Substitutions in a nanobody directed at LolA

Target, the outer membrane lipoprotein carrier protein LolA from Piscirickettsiaceae: MSGLKWLISMMAIGLLFASHAFADTAVQTGQAEKTKIYQAWAKTPKTQDFVEARHDTLLDVTSDYQGTFHYQNPQHFSLQYHQPIQGRLSMIGDSVKVDFPDKHWQMPLAQVPDIQAFLNPLQALLSGRPKALEDLYDVRYQALPQNGWQLTYQPKANVILTTHDIIVSGVWQHQKAQVQTIQLNFANGDWRRYRMEP

Starting binder, a 122-residue nanobody: QVQLVESGGGSVQPGGSLRLSCVVSGYTYGIYSIGWFRQVPGKGLEWVSGIIRSSGTTYYADSVKGRFTISQDNAKNTVYLQMNSLKPEDTAMYYCAAFPGGGGFNIDLGYWGKGTQVTVSS

The two are predicted to dock like this:
């Protein structure tokens, strides 16, 4: 049994070690970058201006909105829209409230759990508290060209969420992170993208 | 698109009863819940009642508990609002609305019917 059996065994062992070592190295490298990103992102803003893009998968249409996020706590926050239409989506305790032209209503979150599943991660991210997502999501760091970076949040293996992947991207400037974009992907292929405005 | 058509409105004396119907058609696969709302001219919409399509779980505003009953017939894609012991303050345009599940585009705005008028007066 010649060197071919030896070569196959060494290649199989090497592939297992390389695969394991590569995964461990990537996780450890990503942790240092994630920590720096979280530290730069940790804000307690009362307001945050944004541009929101909404994508309808069935019609293949994207619509853009400009707004301001207002935050007091996880049960009291709002998305105030300014263009193209004025309106407000608010979390108020156990209720969601909508105030748009000809649509002013409030109802229990229990009747619309998918609205809650959208609002909970969104408010955590817009208020600079991404750590709050890690109860339900695994997070992966990736370096991108042009000093870019990306954090990908995927639901943990045994968690079923209507808000599926969340992709946060930004840039490194002089070794400091800038968060630029938050995208929420939904299970049906729809998505919402938030670009932070200065 | 999802379309909603309300019917069954009309005029009734205080203490009377009406049954509203909401027929949902079009792409209904992703609709999670259906609610009834009402609007007095010059005021905002008031949430009245709701139903979760899959479980049949029902919800009511405090102002209508014990008087109104929401129900569904999924074979007909229809939601009903049985309104008993009607009061003058129940006078409004009644709308049904459908809220999608699993989608992000219109999750917070929903799909709305054109409404049916209910008038309670002596």
């Amino acid at each position: 049994m010649s060197g071919l059996k030896w070569l196959i065994s060494m290649m199989a062992i090497g592939l297992l070690f390389a695969s394991h070592a590569f995964a461990d190295t990537a996780v450890q490298t990503g942790q240092a970058e994630k920590t720096k990103i979280y530290q730069a992102w940790a804000k307690t803003p009362k307001t945050q201006d944004f541009v929101e893009a909404r994508h309808d998968t069935l019609l293949d249409v994207t619509s853009d909105y400009q707004g301001t996020f207002h935050y007091q706590n996880p049960q009291h926050f709002s998305l105030q829209y300014h263009q193209p239409i004025q309106g407000r989506l608010s979390m108020i305790g156990d209720s969601v409230k909508v105030d748009f032209p000809d649509k002013h209503w409030q109802m229990p979150l229990a009747q619309v759990p998918d609205i809650q599943a959208f609002l909970n991660p969104l408010q955590a991210l817009l208020s600079g508290r991404p750590k709050a997502l890690e109860d339900l999501y695994d997070v992966r760091y990736q370096a991108l060209p042009q000093n870019g970076w990306q954090l990908t949040y995927q639901p943990k293996a045994n968690v079923i969420l209507t808000t599926h992947d969340i992709i946060v991207s930004g840039v490194w400037q002089h070794q400091k992170a800038q968060v630029q974009t938050i995208q929420l992907n939904f299970a049906n292929g729809d998505w919402r993208r938030y670009r932070m405005e200065p | 698109q999802v379309q909603l058509v309300e019917s069954g409105g009309g005029s009734v004396q205080p203490g009377g009863s009406l049954r509203l119907s909401c027929v949902v058609s079009g792409y209904t696969y992703g609709i999670y819940s259906i609610g009834w709302f009402r609007q007095v001219p010059g005021k905002g919409l008031e949430w009245v009642s709701g139903i979760i399509r899959s479980s049949g779980t029902t919800y009511y505003a405090d102002s209508v508990k014990g008087r109104f009953t929401i129900s569904q017939d999924n074979a007909k894609n229809t939601v009903y609002l049985q309104m008993n012991s009607l009061k003058p303050e129940d006078t409004a345009m009644y709308y049904c609305a459908a809220f999608p599940g699993g989608g992000g585009f219109n999750i917070d705005l929903g799909y709305w019917g054109k409404g049916t008028q209910v008038t309670v007066s002596s």

All structures and binding effects were computed rather than measured. Residues are numbered sequentially along each chain, not by an antibody scheme.

The site combined a largely hydrophobic strand and helix with a cluster of charged residues. Binder framework residues F37, L45, W47 and W112 lay along the strand bearing target W105 and M107, joined by F99 of CDR3. Further along that loop, binder I107 met target D114, I115 and F118, the backbone of binder G104 and F105 hydrogen-bonded to target D190 and R192, and binder D108 formed salt bridges with target R54 and R192. Each step was made on, and compared with, the parent sequence, meaning the best design up to that point.

Step 1 changed G to S at position 102 and F to Y at position 105, both in CDR3. The variant was predicted to bind about as well as the parent sequence, which was retained. In a shifted pose, binder S102 kept backbone hydrogen bonds to target D114 and N188, but binder Y105 rested only against target D56, and binder D108 lost its salt bridges. New contacts with target Q111 and Y81 may have offset these losses.

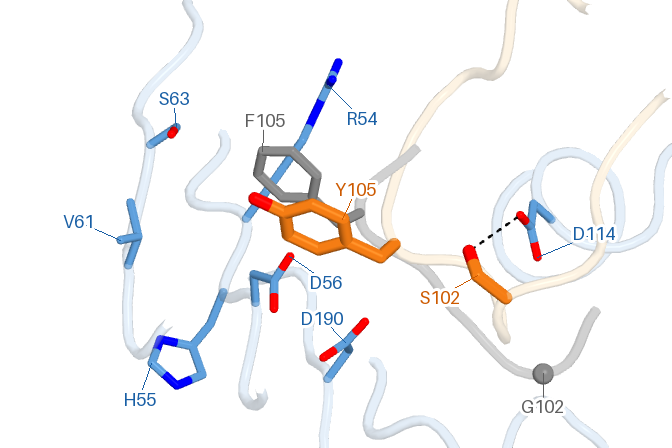
F to Y at position 105 and G to S at position 102, with old side chains gray, new ones orange and target residues, including R54, D56 and D114, blue. Throughout, dashed lines are the polar contacts of just the one model drawn; the text goes by what most predictions agree on, which may be fewer bonds.

After step 2, Y to W at position 32 and G to F at position 35 in CDR1 with I to V at position 107 in CDR3, the binder was expected to hold the target more loosely, and the variant was dropped. Binder W32 lost the tyrosine's contact with target P113. Binder F35 reached target M107, V112 and I115, while binder V107 left the helix for target L89 and W105. A large ring in place of glycine may have forced the accompanying shift in pose.

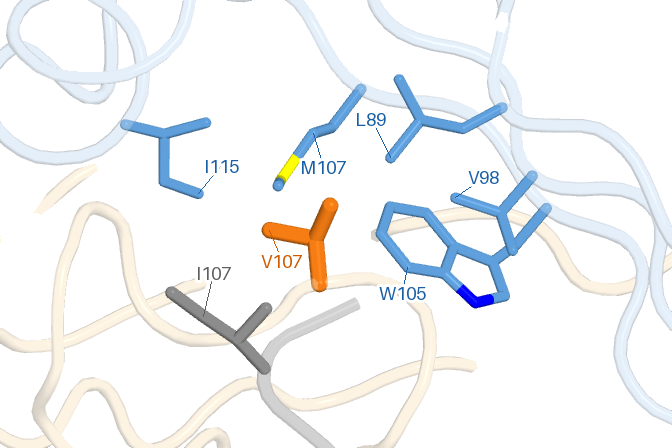
I to V at position 107 near target L89, W105 and I115, with the old binder laid onto the new pose.

Step 3, G to A at positions 102 and 103 with I to F at position 107, gave a computed loss in affinity and was not kept. Binder F107 spread across target R54, Y81, L89, F100, I115 and F118, but the pose moved. Binder A102 lost the backbone hydrogen bonds to target D114 and N188, and binder G104 lost its bond to target R192. The extra packing apparently did not make up for disturbing the glycine-rich loop.

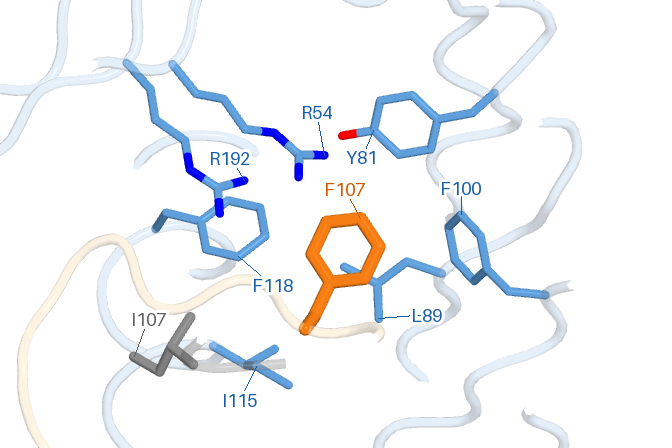
I to F at position 107 among target Y81, L89, F100 and F118, with the old binder laid onto the new pose.

In step 4, Y to D at position 27 in CDR1 and F to L at position 99 in CDR3 sharply lowered predicted binding and were discarded. Binder Y27 had leaned on target L58, and binder F99 on target W105, M107 and V112. The variant could not be placed reliably, so the cost of removing aromatic rings from these hydrophobic partners could only be inferred.

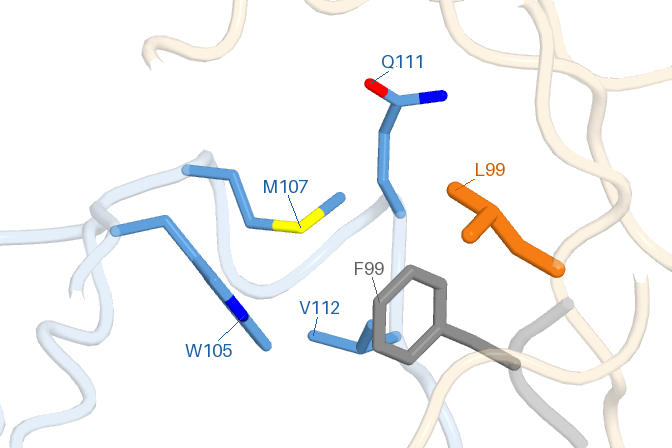
F to L at position 99 beside target W105, M107 and V112.

Step 5 introduced F to Y at position 99, G to N at position 101 and G to Q at position 104; the binder was now modelled as binding far less readily and was set aside. No dependable pose emerged. A hydroxyl may have suited the surface around target M107 poorly, or the added side chains may have denied the loop a shape that glycine allowed beside target D190 and R192.

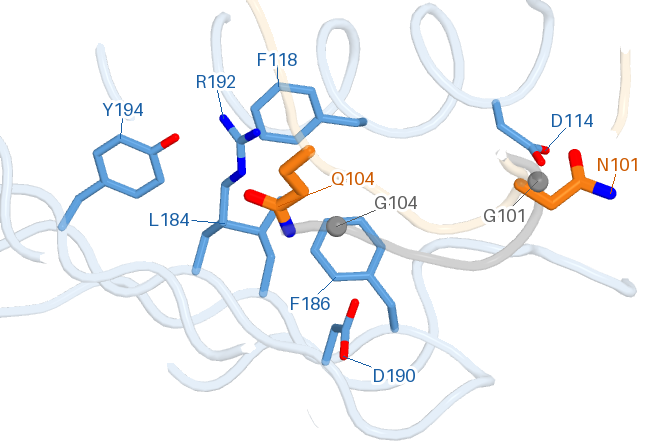
G to Q at position 104 and G to N at position 101, laid onto the earlier pose near target D114, D190 and R192.

With S to E at position 33 in CDR1 and F to P at position 105 in step 6, predicted engagement of the target waned greatly, and neither substitution was kept. The new contacts were uncertain. Proline restricts the backbone and lacks an amide hydrogen, which could have disrupted the bonds from binder F105 to target D190 and R192. Glutamate also added charge where binder S33 had grazed target Q111 and V112.

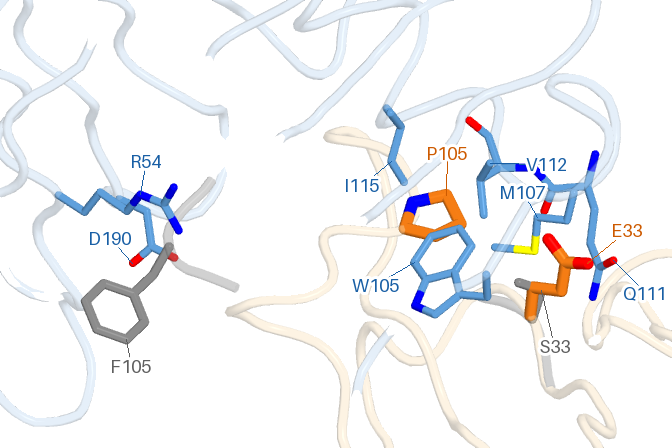
F to P at position 105 and S to E at position 33, laid onto the earlier pose near target R54, V112 and D190.

The step 7 variant, S to N at position 33 and G to W at position 104, was predicted to bind much worse and was rejected. It had no well-defined placement. Binder G104 had brought its backbone up to target D190 and R192, an approach that probably left little room for tryptophan, although the asparagine could also have contributed.

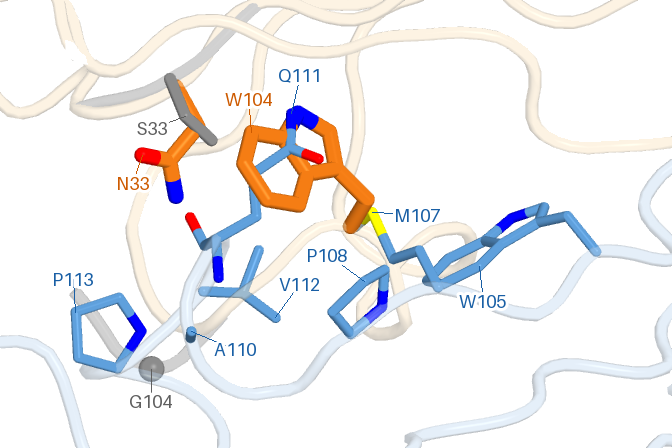
G to W at position 104 and S to N at position 33, laid onto the earlier pose with target W105, M107 and Q111.

After I to R at position 52 in CDR2 and G to A at position 103 in step 8, the binder was expected to hold on far more loosely, so the parent sequence stood. Binder I52 had only brushed target Q111, and binder G103 had skirted target F186, N188 and D190. With no trustworthy pose for the variant, these light contacts did not explain so large a loss.

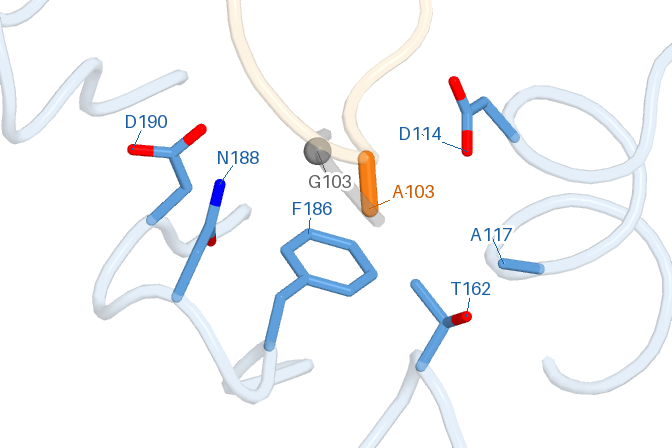
G to A at position 103 near target F186, N188 and D190.

Step 9, Y to K at position 59 in CDR2 and P to L at position 100 in CDR3, gave a large computed loss in affinity and was abandoned. Binder Y59 had covered target A110 and Q111, whereas binder P100 had made only marginal contact with target D114. The variant's pose was unresolved, but the new charge or the loss of proline's rigidity may have been responsible.

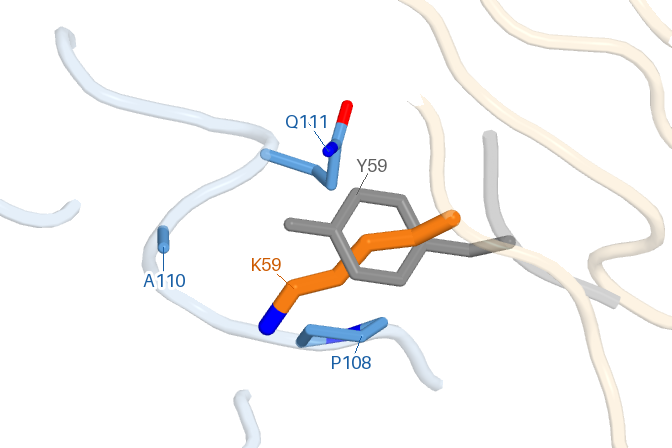
Y to K at position 59 beside target P108, A110 and Q111.

In step 10, Y to S at position 59 and F to W at position 99 raised predicted binding, and the variant became the parent sequence. Binder S59 gave up target A110 but stayed against Q111. Binder W99 retained target W105, M107 and V112, and the backbone of binder G101 gained a hydrogen bond to target D114. The larger ring plausibly covered the hydrophobic patch more fully, though neither substitution was tested alone.

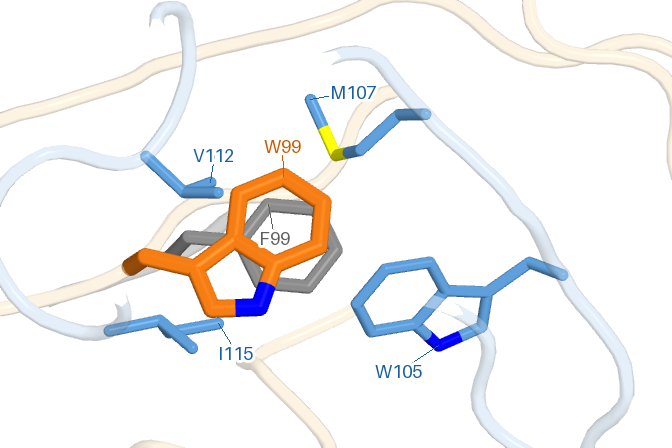
F to W at position 99 beside target W105, M107, V112 and I115.

Step 11 introduced F to I at position 105 and I to V at position 107; the binder was now modelled as binding more readily, and both were carried forward. In the parent sequence, binder F105 had only skimmed target R54, D56 and Y65. Binder I105 made backbone hydrogen bonds to target R54 and D56 and sat against D56 and S63. Binder V107 lost most of its helix contact, suggesting that the gain came from a better-seated loop. Binder Y29 also reached target N188.

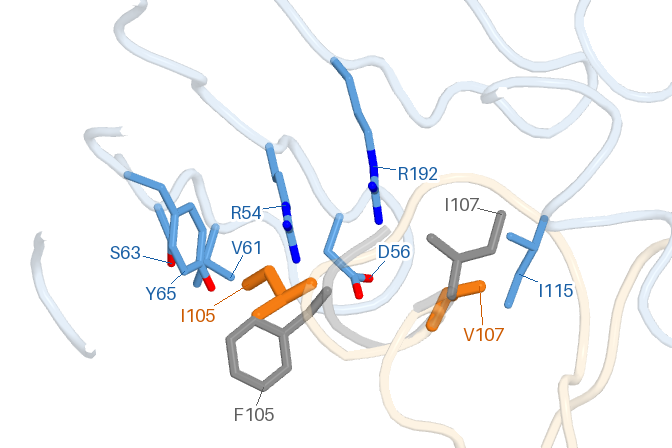
F to I at position 105 and I to V at position 107 near target R54, D56, S63 and I115.

With I to L at position 52 and L to H at position 109 in step 12, predicted engagement weakened, and the pair was dropped. In CDR3, binder L109 had packed against target F100 and hydrogen-bonded through its backbone to target W105, whereas binder H109 met only target K103. Binder L52 kept target P113 and added Q111, leaving the more polar histidine as the likelier cause.

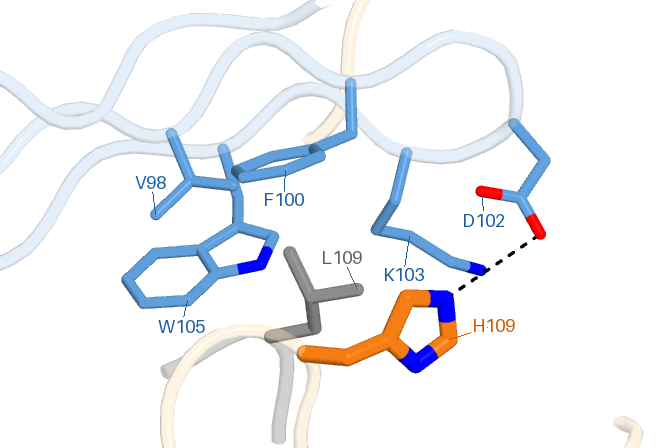
L to H at position 109 beside target F100, K103 and W105.

The step 13 variant, Y to F at position 29 in CDR1 with W to P at position 99 and G to S at position 101, was predicted to bind much worse and was discarded. Binder F29 still touched target N188, but binder P99 kept only target V112, giving up W105, M107 and I115. Binder G103 also lost backbone hydrogen bonds to target D190 and R192. Proline probably both uncovered the hydrophobic patch and redirected the loop.

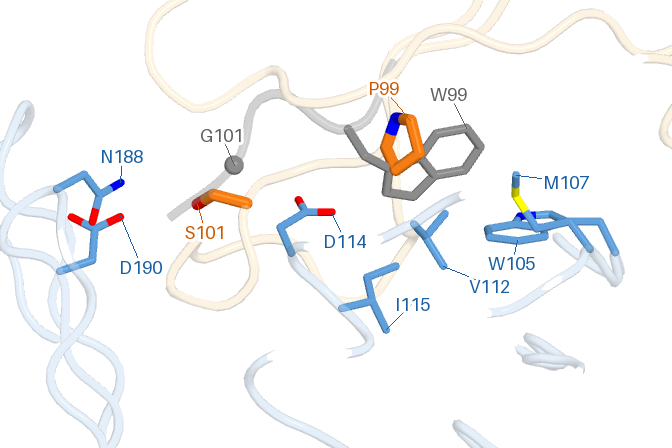
W to P at position 99 and G to S at position 101 near target W105, M107, V112 and D114.

After Y to L at position 27 and I to T at position 51 in step 14, the binder was expected to hold the target less tightly, and neither was retained. In CDR2, binder T51 gained a backbone hydrogen bond to target Q111, but binder L27 lost the tyrosine's contact with target L58, perhaps through shorter reach. Packing by binder Y29, S33 and D108 also diminished.

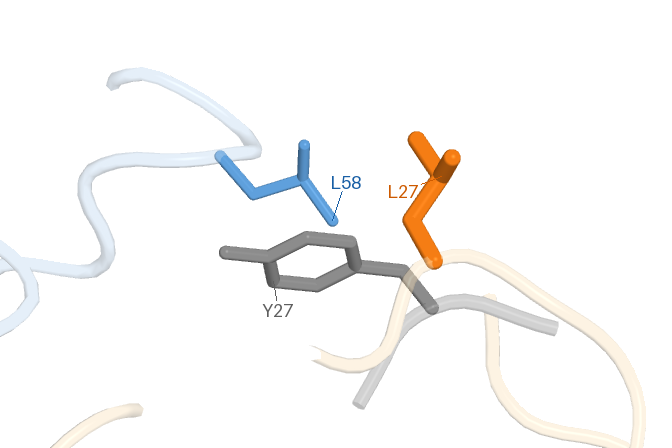
Y to L at position 27 near target L58.

Step 15, W to L at position 99, P to T at position 100 and G to N at position 104, gave a large computed loss in affinity and was rejected. No credible pose was obtained. Likely costs were the removal of the ring facing target W105 and M107 and of the glycine bonded to target D190 and R192, but the effects could not be separated.

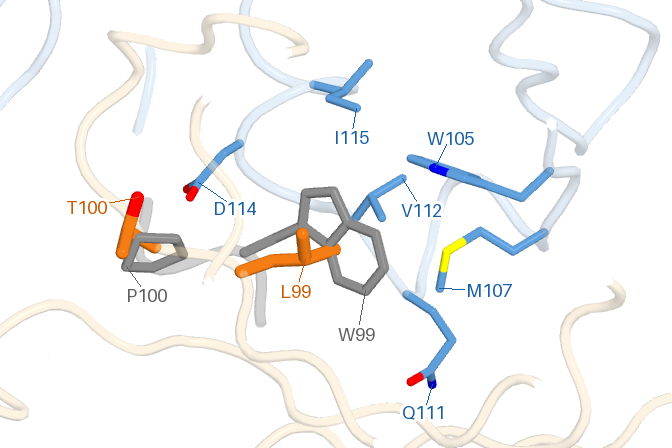
W to L at position 99 and P to T at position 100 near target W105, M107 and D114.

In step 16, G to D at position 50 and T to D at position 58, both in CDR2, sharply lowered predicted binding and were not kept. Both original residues had lain at the edge of target Q111. Binder D50 made only glancing contact with target M107 and Q111, binder D58 had no steady partner, and binder S33 lost its hydrogen bond to the target Q111 backbone. An unpaired carboxylate beside the hydrophobic patch may have been costly.

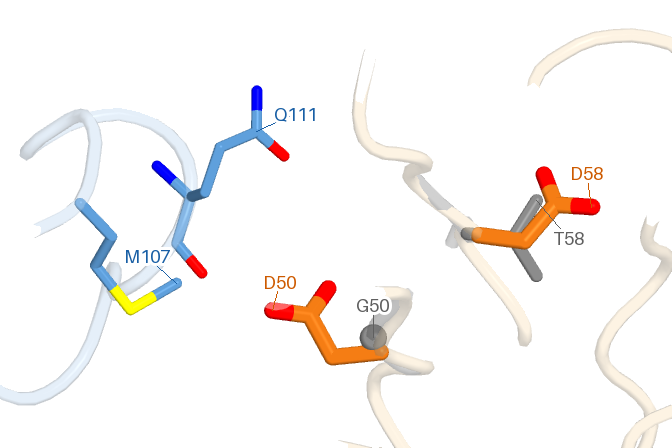
G to D at position 50 and T to D at position 58 near target M107 and Q111, with the old binder laid onto the new pose.

Step 17 introduced Y to N at position 29 and I to L at position 52; the binder was modelled as binding much as before, and the parent sequence remained. Binder N29 lost the contact with target N188, while binder L52 again touched target Q111 and P113. The apparent tolerance of leucine supported, without proving, the view that histidine had caused the loss in step 12.

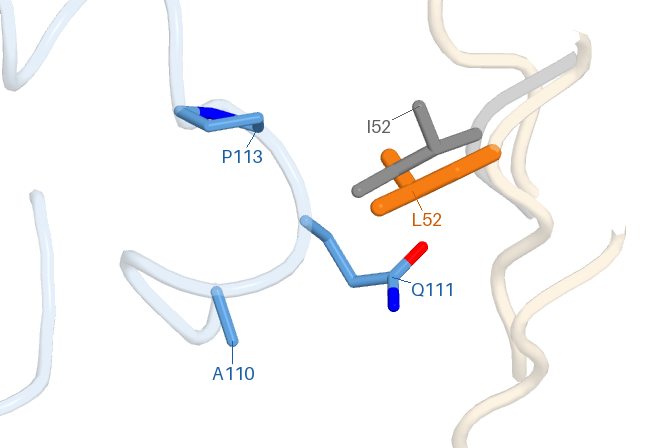
I to L at position 52 near target A110, Q111 and P113.

With Y to H at position 29, V to F at position 107 and L to I at position 109 in step 18, predicted engagement strengthened, and all three were adopted. Where valine had scarcely reached the target, binder F107 packed against target D114, I115, F118 and F186. Binder I109 preserved the contact with target F100 and the backbone bond to target W105 and added target K103, while binder H29 had no steady partner. The new ring was the likeliest contributor. Its different fate in step 3 may have reflected the accompanying loss of glycines there.

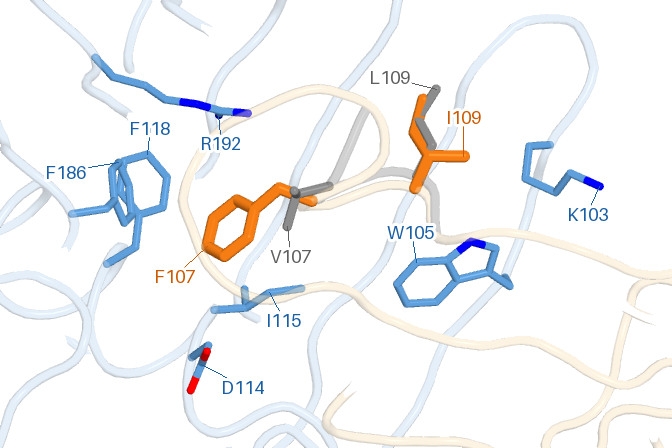
V to F at position 107 and L to I at position 109 among target K103, W105, I115, F118 and F186.

The best design overall combined steps 10, 11 and 18 and was predicted, with a confidently modelled interface, to bind far better than the starting nanobody: QVQLVESGGGSVQPGGSLRLSCVVSGYTHGIYSIGWFRQVPGKGLEWVSGIIRSSGTTSYADSVKGRFTISQDNAKNTVYLQMNSLKPEDTAMYYCAAWPGGGGINFDIGYWGKGTQVTVSS

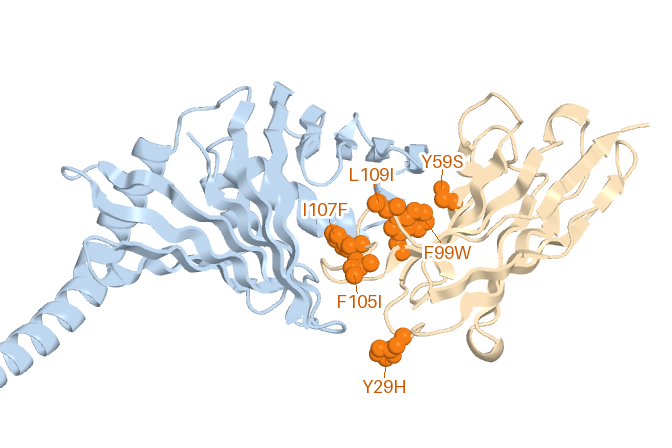
The whole final complex, with the target pale blue, the binder pale orange and side chains that differ from the start as orange spheres.

Because substitutions always came in groups, preferences at single positions remained inferences. The predictions favored a large nonpolar aromatic residue at binder position 99, tryptophan in the best design, joining the framework over target W105 and M107. They also favored isoleucine at binder position 105, phenylalanine at 107 provided the neighboring glycines were intact, and an aliphatic residue at 109 against target F100. Binder G103 and G104 supplied backbone hydrogen bonds around target D190 and R192, binder D108 paired with target R192, and binder Y27 covered target L58, whereas contact from binder position 29 appeared dispensable. The predictions disfavored variants that replaced binder Y27, P100, G103 or G104, enlarged binder S33, put leucine, proline or tyrosine at position 99, put proline at 105 or histidine at 109, or added charge to CDR2 near target Q111.